User: What surface of the Roadblock/LAMTOR2 domain-containing protein does this nanobody cover?

Target: MSTALDLITRVRGVRGAMLVSADDGIVIAEQLMEGIKGGAVAALAASLAGRLRRAMEAAGTGTSVFWHLQAEQGALLVVPDGNSSVAGGGGILVVAVAEPDVNIGLVRLELLRVAETVV

Starting nanobody: QVQLVESGGGLVQAGDSLRLSCAASGRKVVADSVGWFRQAPGKERERVASIELAENRADYADSVKGRFTISRDNAKRTLYLQMNTLKPEDTAVYYCAADAITGTTYWGQGTQVTVSS

Here is the predicted structure of the unmutated complex.
């Protein structure tokens, strides 16, 4: 069996994929190219996810379903898991680190597929 | 910790149907597969049906093909086993399981299914 992260990392331009506990930023699993500091990316992703959740609640727009940060040398793409949860407990973030010219739509689709493996 | 709890078992007659449910609660996990297993008295636990989650592919033991259907509802964190045309040899304790990508397998406590002739 391929791991769920293979679905993401096989996309051209993806440099790494991670599963991160949203509550504490702990890495659950990772497949990263050399040089990517997974622990730092995970901690940052969890912190940002928490802030986005609070901002979306304040705005009344509902739960974030995908976010993408574009930089000159790369991109960070995140899908929180799609399960309903009461009071936001224990979620999982599906994270990709990618080249700046990656096919964002394709990465989003694979992140969503992996989010479906959360039980 | 993720917790799995089965329900829907009982005593039925041969030919009847039952639907088993497995509710997940607590901490979420990422799994390679989820499935149903059964263990009859004096026998080893055997796979009945499973879903390979990334491939979205259901697999069945030969003894239940065409009679049992596995399905899931992610919003409810619930796995189902529809069991049709039940036979006395289907009598067993049925367990749900999730094989986490970390290598840990999580099991429910089991629900008894008894099929009388």

Reply: It covers the target's C-terminal residues Glu116 to Val119, nearby strand residues Leu19 and Ile92, and the polar Asp81 and Asn83. CDR1 makes most contacts, helped by CDR2 and the framework. Numbering is sequential along each chain, with no antibody scheme. All structures and outcomes here are computed, so real binding may differ.

User: What does D32E+L53S+T102V do?

Reply: It is expected to reduce affinity sharply, and the model cannot place the binder reliably. In CDR2, Leu53 rests against the target's Thr117, a contact serine may be too small to keep. Binder Asp32 only grazes the target and Thr102 has no steady contact, but the three changes cannot be judged separately.

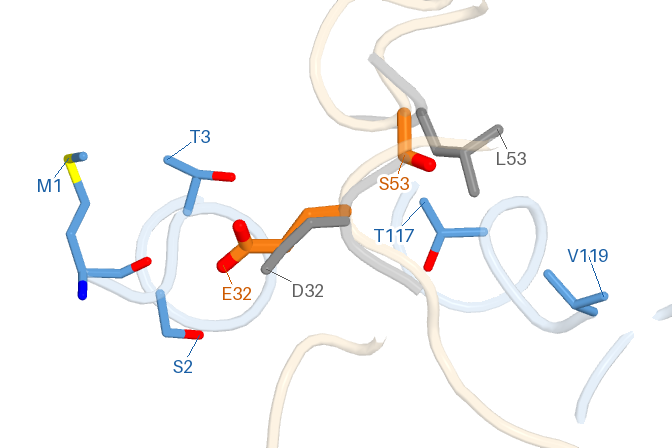
L53S and D32E near target Met1, Ser2, Thr3 and Thr117, with old side chains gray, new ones orange and target residues blue. Throughout, dashed lines are the polar contacts of just the one model drawn; the text counts only contacts that most of the models share.

User: And A31I?

Reply: A large predicted loss, with no dependable pose. In CDR1, Ala31 makes a backbone hydrogen bond with the target's Thr117 and touches its Val119. Isoleucine may be too bulky so close to the target's main chain.

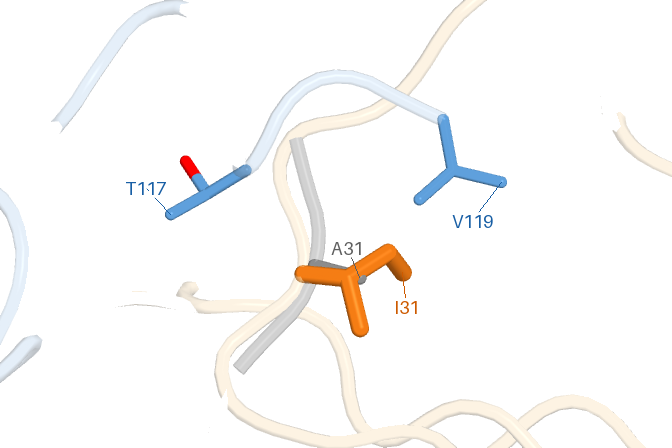
A31I beside target Thr117 and Val119.

User: What about K28S+A31V?

Reply: This design is expected to enhance affinity and becomes the incumbent. Binder Lys28 forms a salt bridge with the target's Asp81 and lies against its Val118. Serine instead hydrogen-bonds to target Asp81 and Asn83, pairs backbones with Gly90, and nestles against Gly91 and Ile92. The binder's Gly26 also gains a backbone hydrogen bond to target Asn83, while its Val31 keeps alanine's contacts. The new contacts cluster around the serine, though this design alone cannot divide the credit.

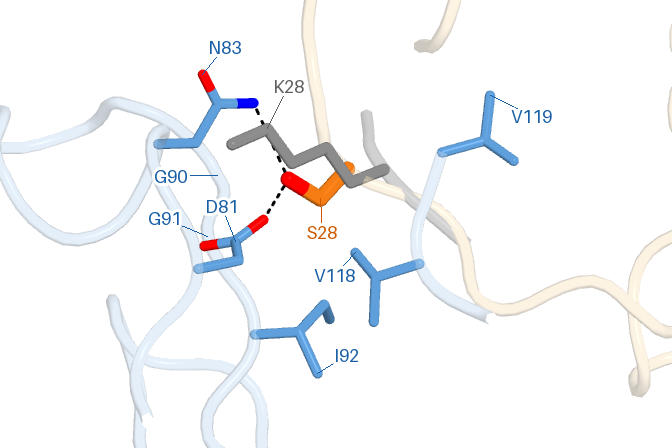
K28S among target Asp81, Asn83, Gly90, Gly91 and Ile92.

User: How does S28R fare?

Reply: It is far less likely to bind, by the model. Arginine forms a salt bridge with the target's Asp81, but gives up serine's contacts with target Gly90, Gly91 and Ile92, and binder Gly26 loses its hydrogen bond. A long side chain probably keeps CDR1 from settling closely.

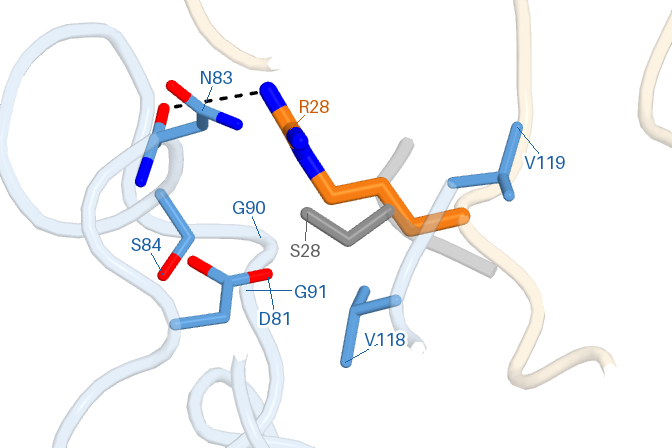
S28R near target Asp81, Asn83 and Val118.

User: What does A54V do?

Reply: It brings a predicted gain and is carried forward. In the incumbent's CDR2, Ala54 touches Ala4 on the target's first helix. Valine keeps that contact and reaches the target's Leu7 too, plausibly burying more nonpolar surface.

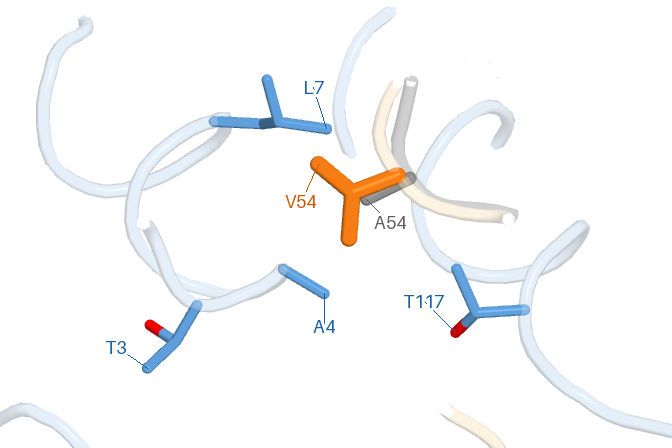
A54V beside target Ala4 and Leu7.

User: And V31M?

Reply: Affinity is expected to fall steeply, and no convincing complex emerges. Binder Val31 sits against the target's Val119 while bonding to the backbone of its Thr117. Methionine's longer chain may not fit that arrangement.

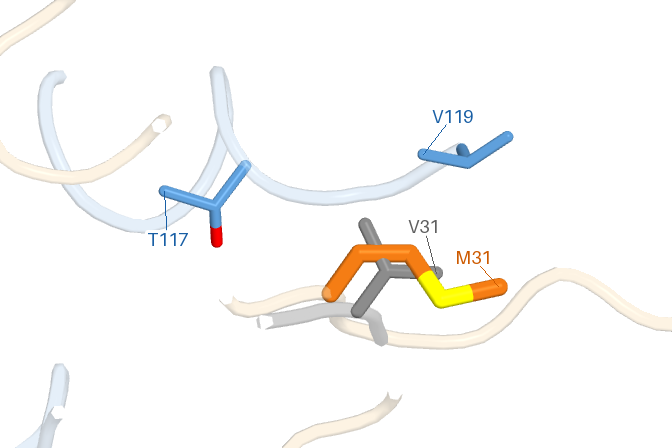
V31M beside target Thr117 and Val119.

User: What happens with S28F?

Reply: Another large predicted loss, again without a reliable pose. Phenylalanine lacks the hydroxyl that serine offers the target's Asp81 and Asn83, and its ring probably crowds the target's glycine loop.

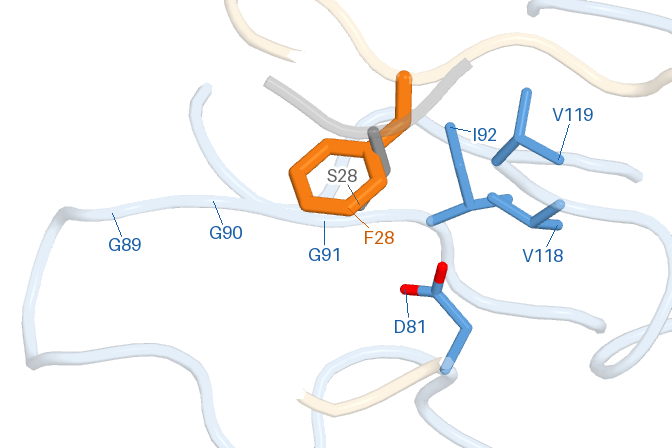
S28F near target Asp81, Gly90, Gly91 and Ile92.

User: How about R27Q?

Reply: It is expected to reduce affinity. At this CDR1 position, arginine and glutamine both lie against the target's Gly90, and the design even adds contacts elsewhere, with target Met1 and Thr3. The contacts don't explain the loss.

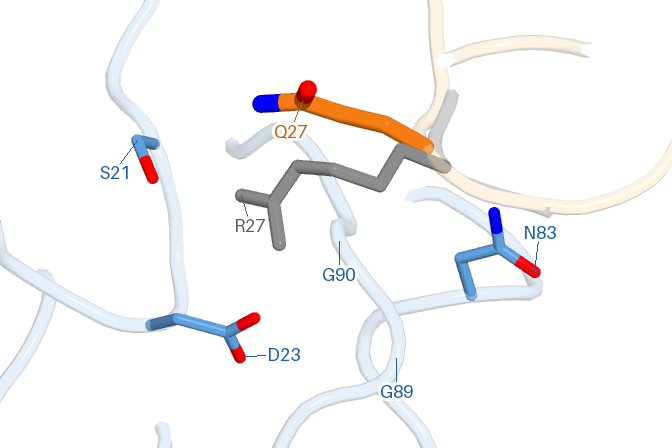
R27Q near target Asn83, Gly89 and Gly90.

User: What does S28K+R57K give?

Reply: A design much less likely to bind, by the model. Lysine regains the salt bridge with the target's Asp81, but serine's hydrogen bonds disappear, as does that of binder Gly26. CDR2 position 57 has no steady contact either way, so position 28 is the likelier cause.

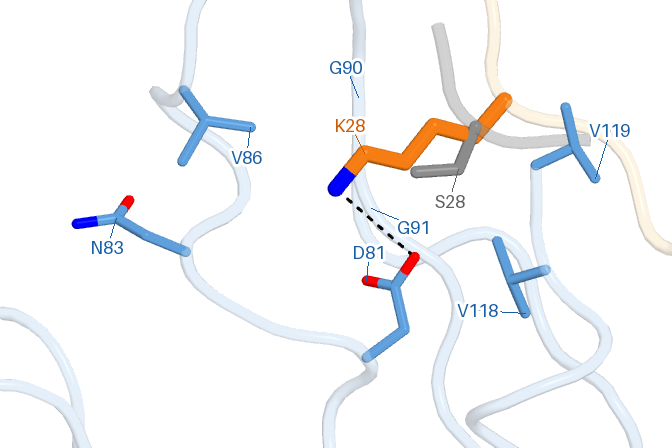
S28K near target Asp81, Gly90 and Val118.

User: And S28N?

Reply: The predicted loss is large. Asparagine is polar like serine, yet it touches the target's Val118 and bonds to the backbone of its Val119, abandoning target Asp81, Asn83 and Gly90. Binder Gly26 loses its bond too. Polarity alone appears insufficient.

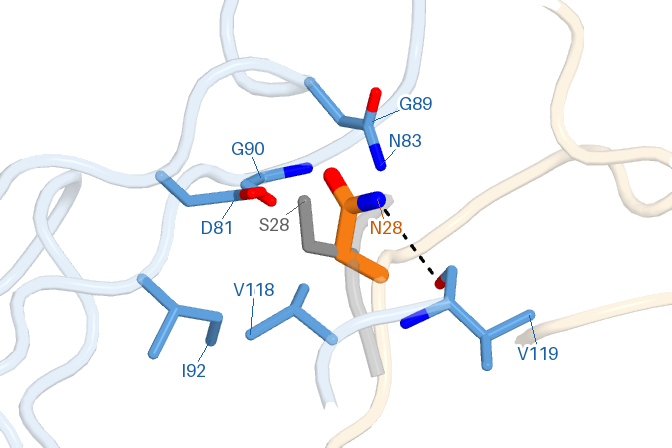
S28N near target Asp81, Asn83, Val118 and Val119.

User: What about G26Y+V29T+L53E?

Reply: It is expected to reduce affinity greatly, and its placement is uncertain. All three binder positions make contacts in the incumbent: Gly26 with target Asn83, Val29 with the backbone of target Val119, and Leu53 with target Thr117. Added bulk at the first or polarity at the others could be responsible.

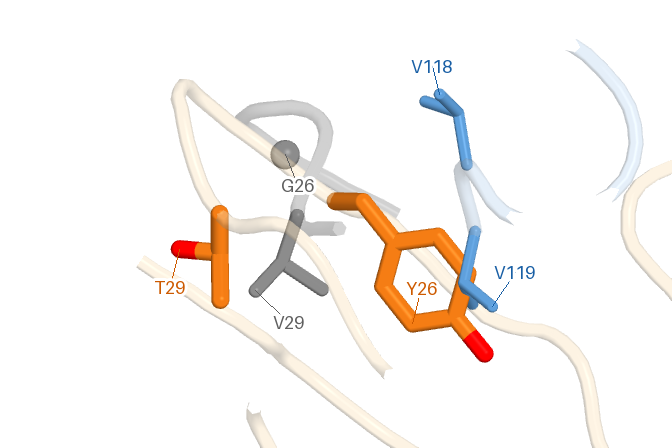
V29T and G26Y, laid onto the earlier design's pose, with target Val118 and Val119.

User: How does D32Y+A58I+T102D do?

Reply: It is more likely to bind, by the model, and becomes the incumbent. In CDR1, Asp32 has no steady contact, whereas tyrosine packs against the target's Met1, a good partner for an aromatic ring. The binder's Ile101 in CDR3 also reaches that methionine, and its Ser28 adds a hydrogen bond to the backbone of target Gly90, although its Val54 loses touch with target Leu7. Binder positions 58 and 102 make no steady contact before or after. Tyrosine is a plausible contributor, but is not tested alone.

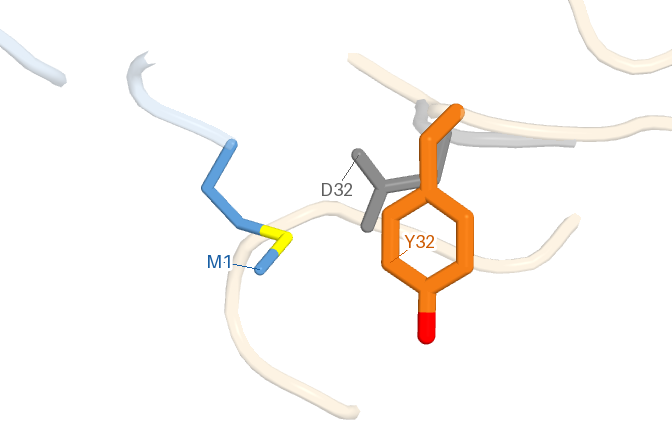
D32Y beside target Met1.

User: And G26N?

Reply: A steep predicted loss, with no trustworthy pose. Binder Gly26 bonds to the target's Asn83 through its backbone. Glycine may allow a shape or close approach in CDR1 that a side chain hinders.

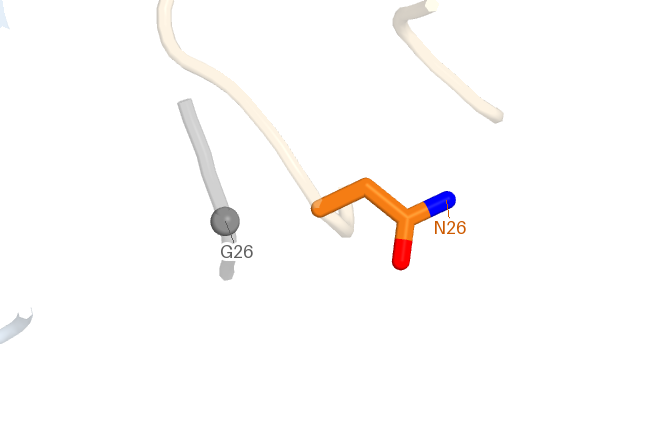
G26N, with no target residue close enough to be drawn.

User: What does S28D do?

Reply: It is expected to reduce affinity substantially. Aspartate keeps the backbone pairing with the target's Gly90 and the packing on its Gly91 and Ile92, but puts a negative charge beside target Asp81. Repulsion probably adds to the cost of losing serine's other hydrogen bonds. Binder Gly26 and Arg27 also lose their contacts.

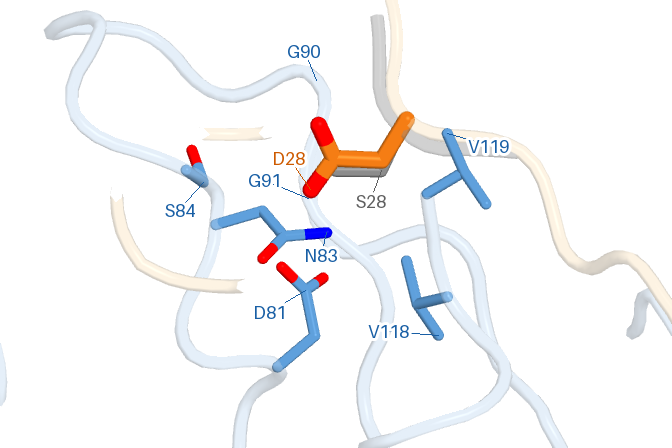
S28D near target Asp81, Asn83, Gly90 and Gly91.

User: What about V30E+I101E?

Reply: The model makes it far less likely to bind. In CDR1, Val30 lies on the target's hydrophobic Leu19 and Ile92. Glutamate keeps the leucine contact and bonds to target Ser2, but loses the isoleucine. Binder Glu101 only brushes the target's Met1, and binder Tyr32 loses it. Both changes put charge against nonpolar surface, so either could be costly.

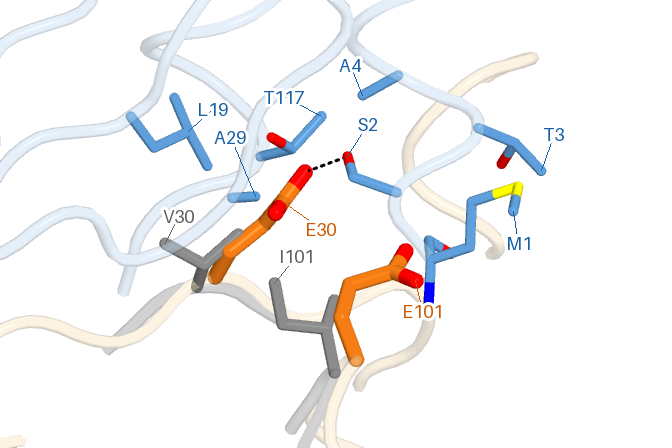
V30E and I101E near target Met1, Ser2 and Leu19.

User: And S28K by itself?

Reply: A large predicted loss. Lysine again trades serine's hydrogen bonds for the salt bridge with target Asp81, and binder Gly26 and Arg27 lose their contacts. A new salt bridge between binder Glu55 and target Arg113 does not compensate. This single reversal supports serine's part in the earlier paired gain.

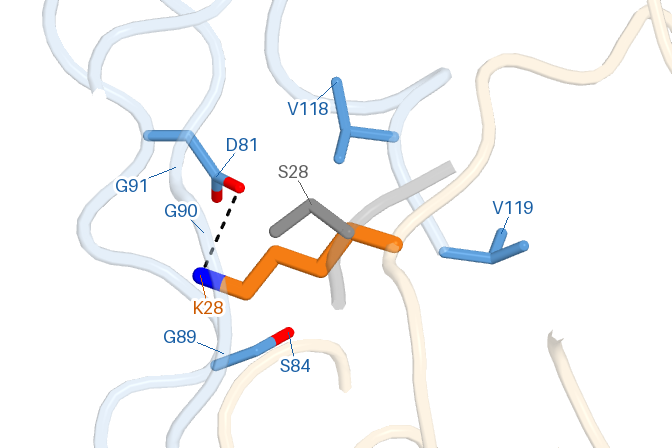
S28K near target Asp81, Gly90, Gly91 and Val118.

User: How does V30K fare?

Reply: Affinity is expected to drop sharply, and the model finds no settled pose. Like glutamate, lysine brings a charge to where valine meets the target's Leu19 and Ile92, suggesting that this patch prefers a nonpolar partner.

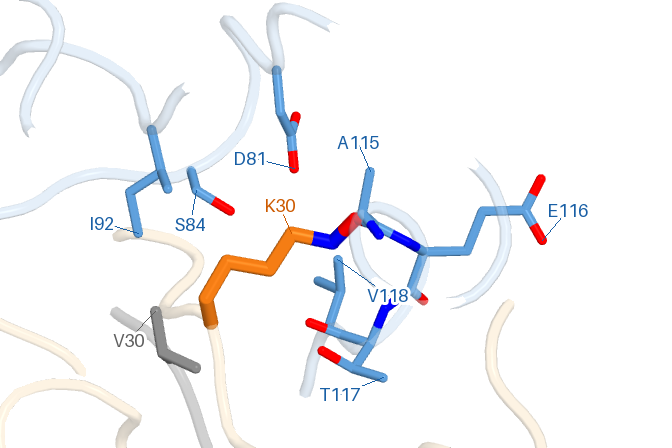
V30K near target Asp81, Ile92 and Val118.

User: What does S28H+V31L+I101M do?

Reply: It gives a large predicted loss and no reliable complex. Histidine replaces the binder's compact serine, leucine enlarges the side chain against target Val119, and methionine alters the contact with target Met1. Crowding at the first two would fit earlier designs, but no change is isolated.

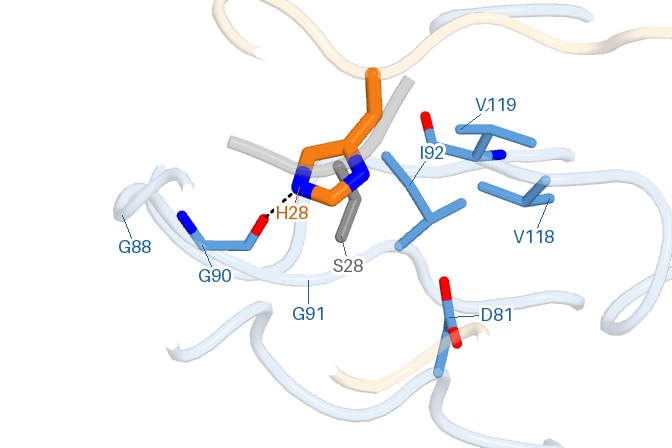
S28H near target Asp81, Gly90, Gly91 and Ile92.

User: Which design is best overall, and what does this target want?

Reply: The best carries K28S+A31V+D32Y+A54V+A58I+T102D. It is far more likely to bind than the start, by the model, and its predicted interface is confident.

Its sequence: QVQLVESGGGLVQAGDSLRLSCAASGRSVVVYSVGWFRQAPGKERERVASIELVENRIDYADSVKGRFTISRDNAKRTLYLQMNTLKPEDTAVYYCAADAIDGTTYWGQGTQVTVSS

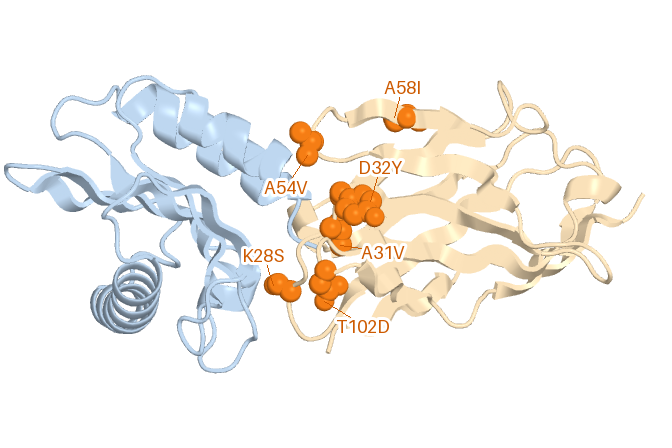
The whole final complex, with the target pale blue, the binder pale orange and side chains that differ from the start as orange spheres.

The predictions favor a closely fitted CDR1. Binder positions 29 and 31 pair backbones with the target's Val119 and Thr117, and Ser28 links the target's Asp81, Asn83 and Gly90. They also favor glycine and arginine at binder positions 26 and 27, nonpolar valine at 30 over target Leu19 and Ile92, and a small side chain, valine or alanine, at 31.

Around this core, they favor valine at binder position 54 against the target's first helix. Less certainly, they support the binder's Leu53 on target Thr117, and its Tyr32 and Ile101 on target Met1. Framework residues Arg72, Asn74 and Arg77, never varied, bond to the target's Glu116 and Val119.

The predictions argue against charge at binder position 30, bulk at 26 or 31, and anything larger than serine at 28, even when it offers a salt bridge.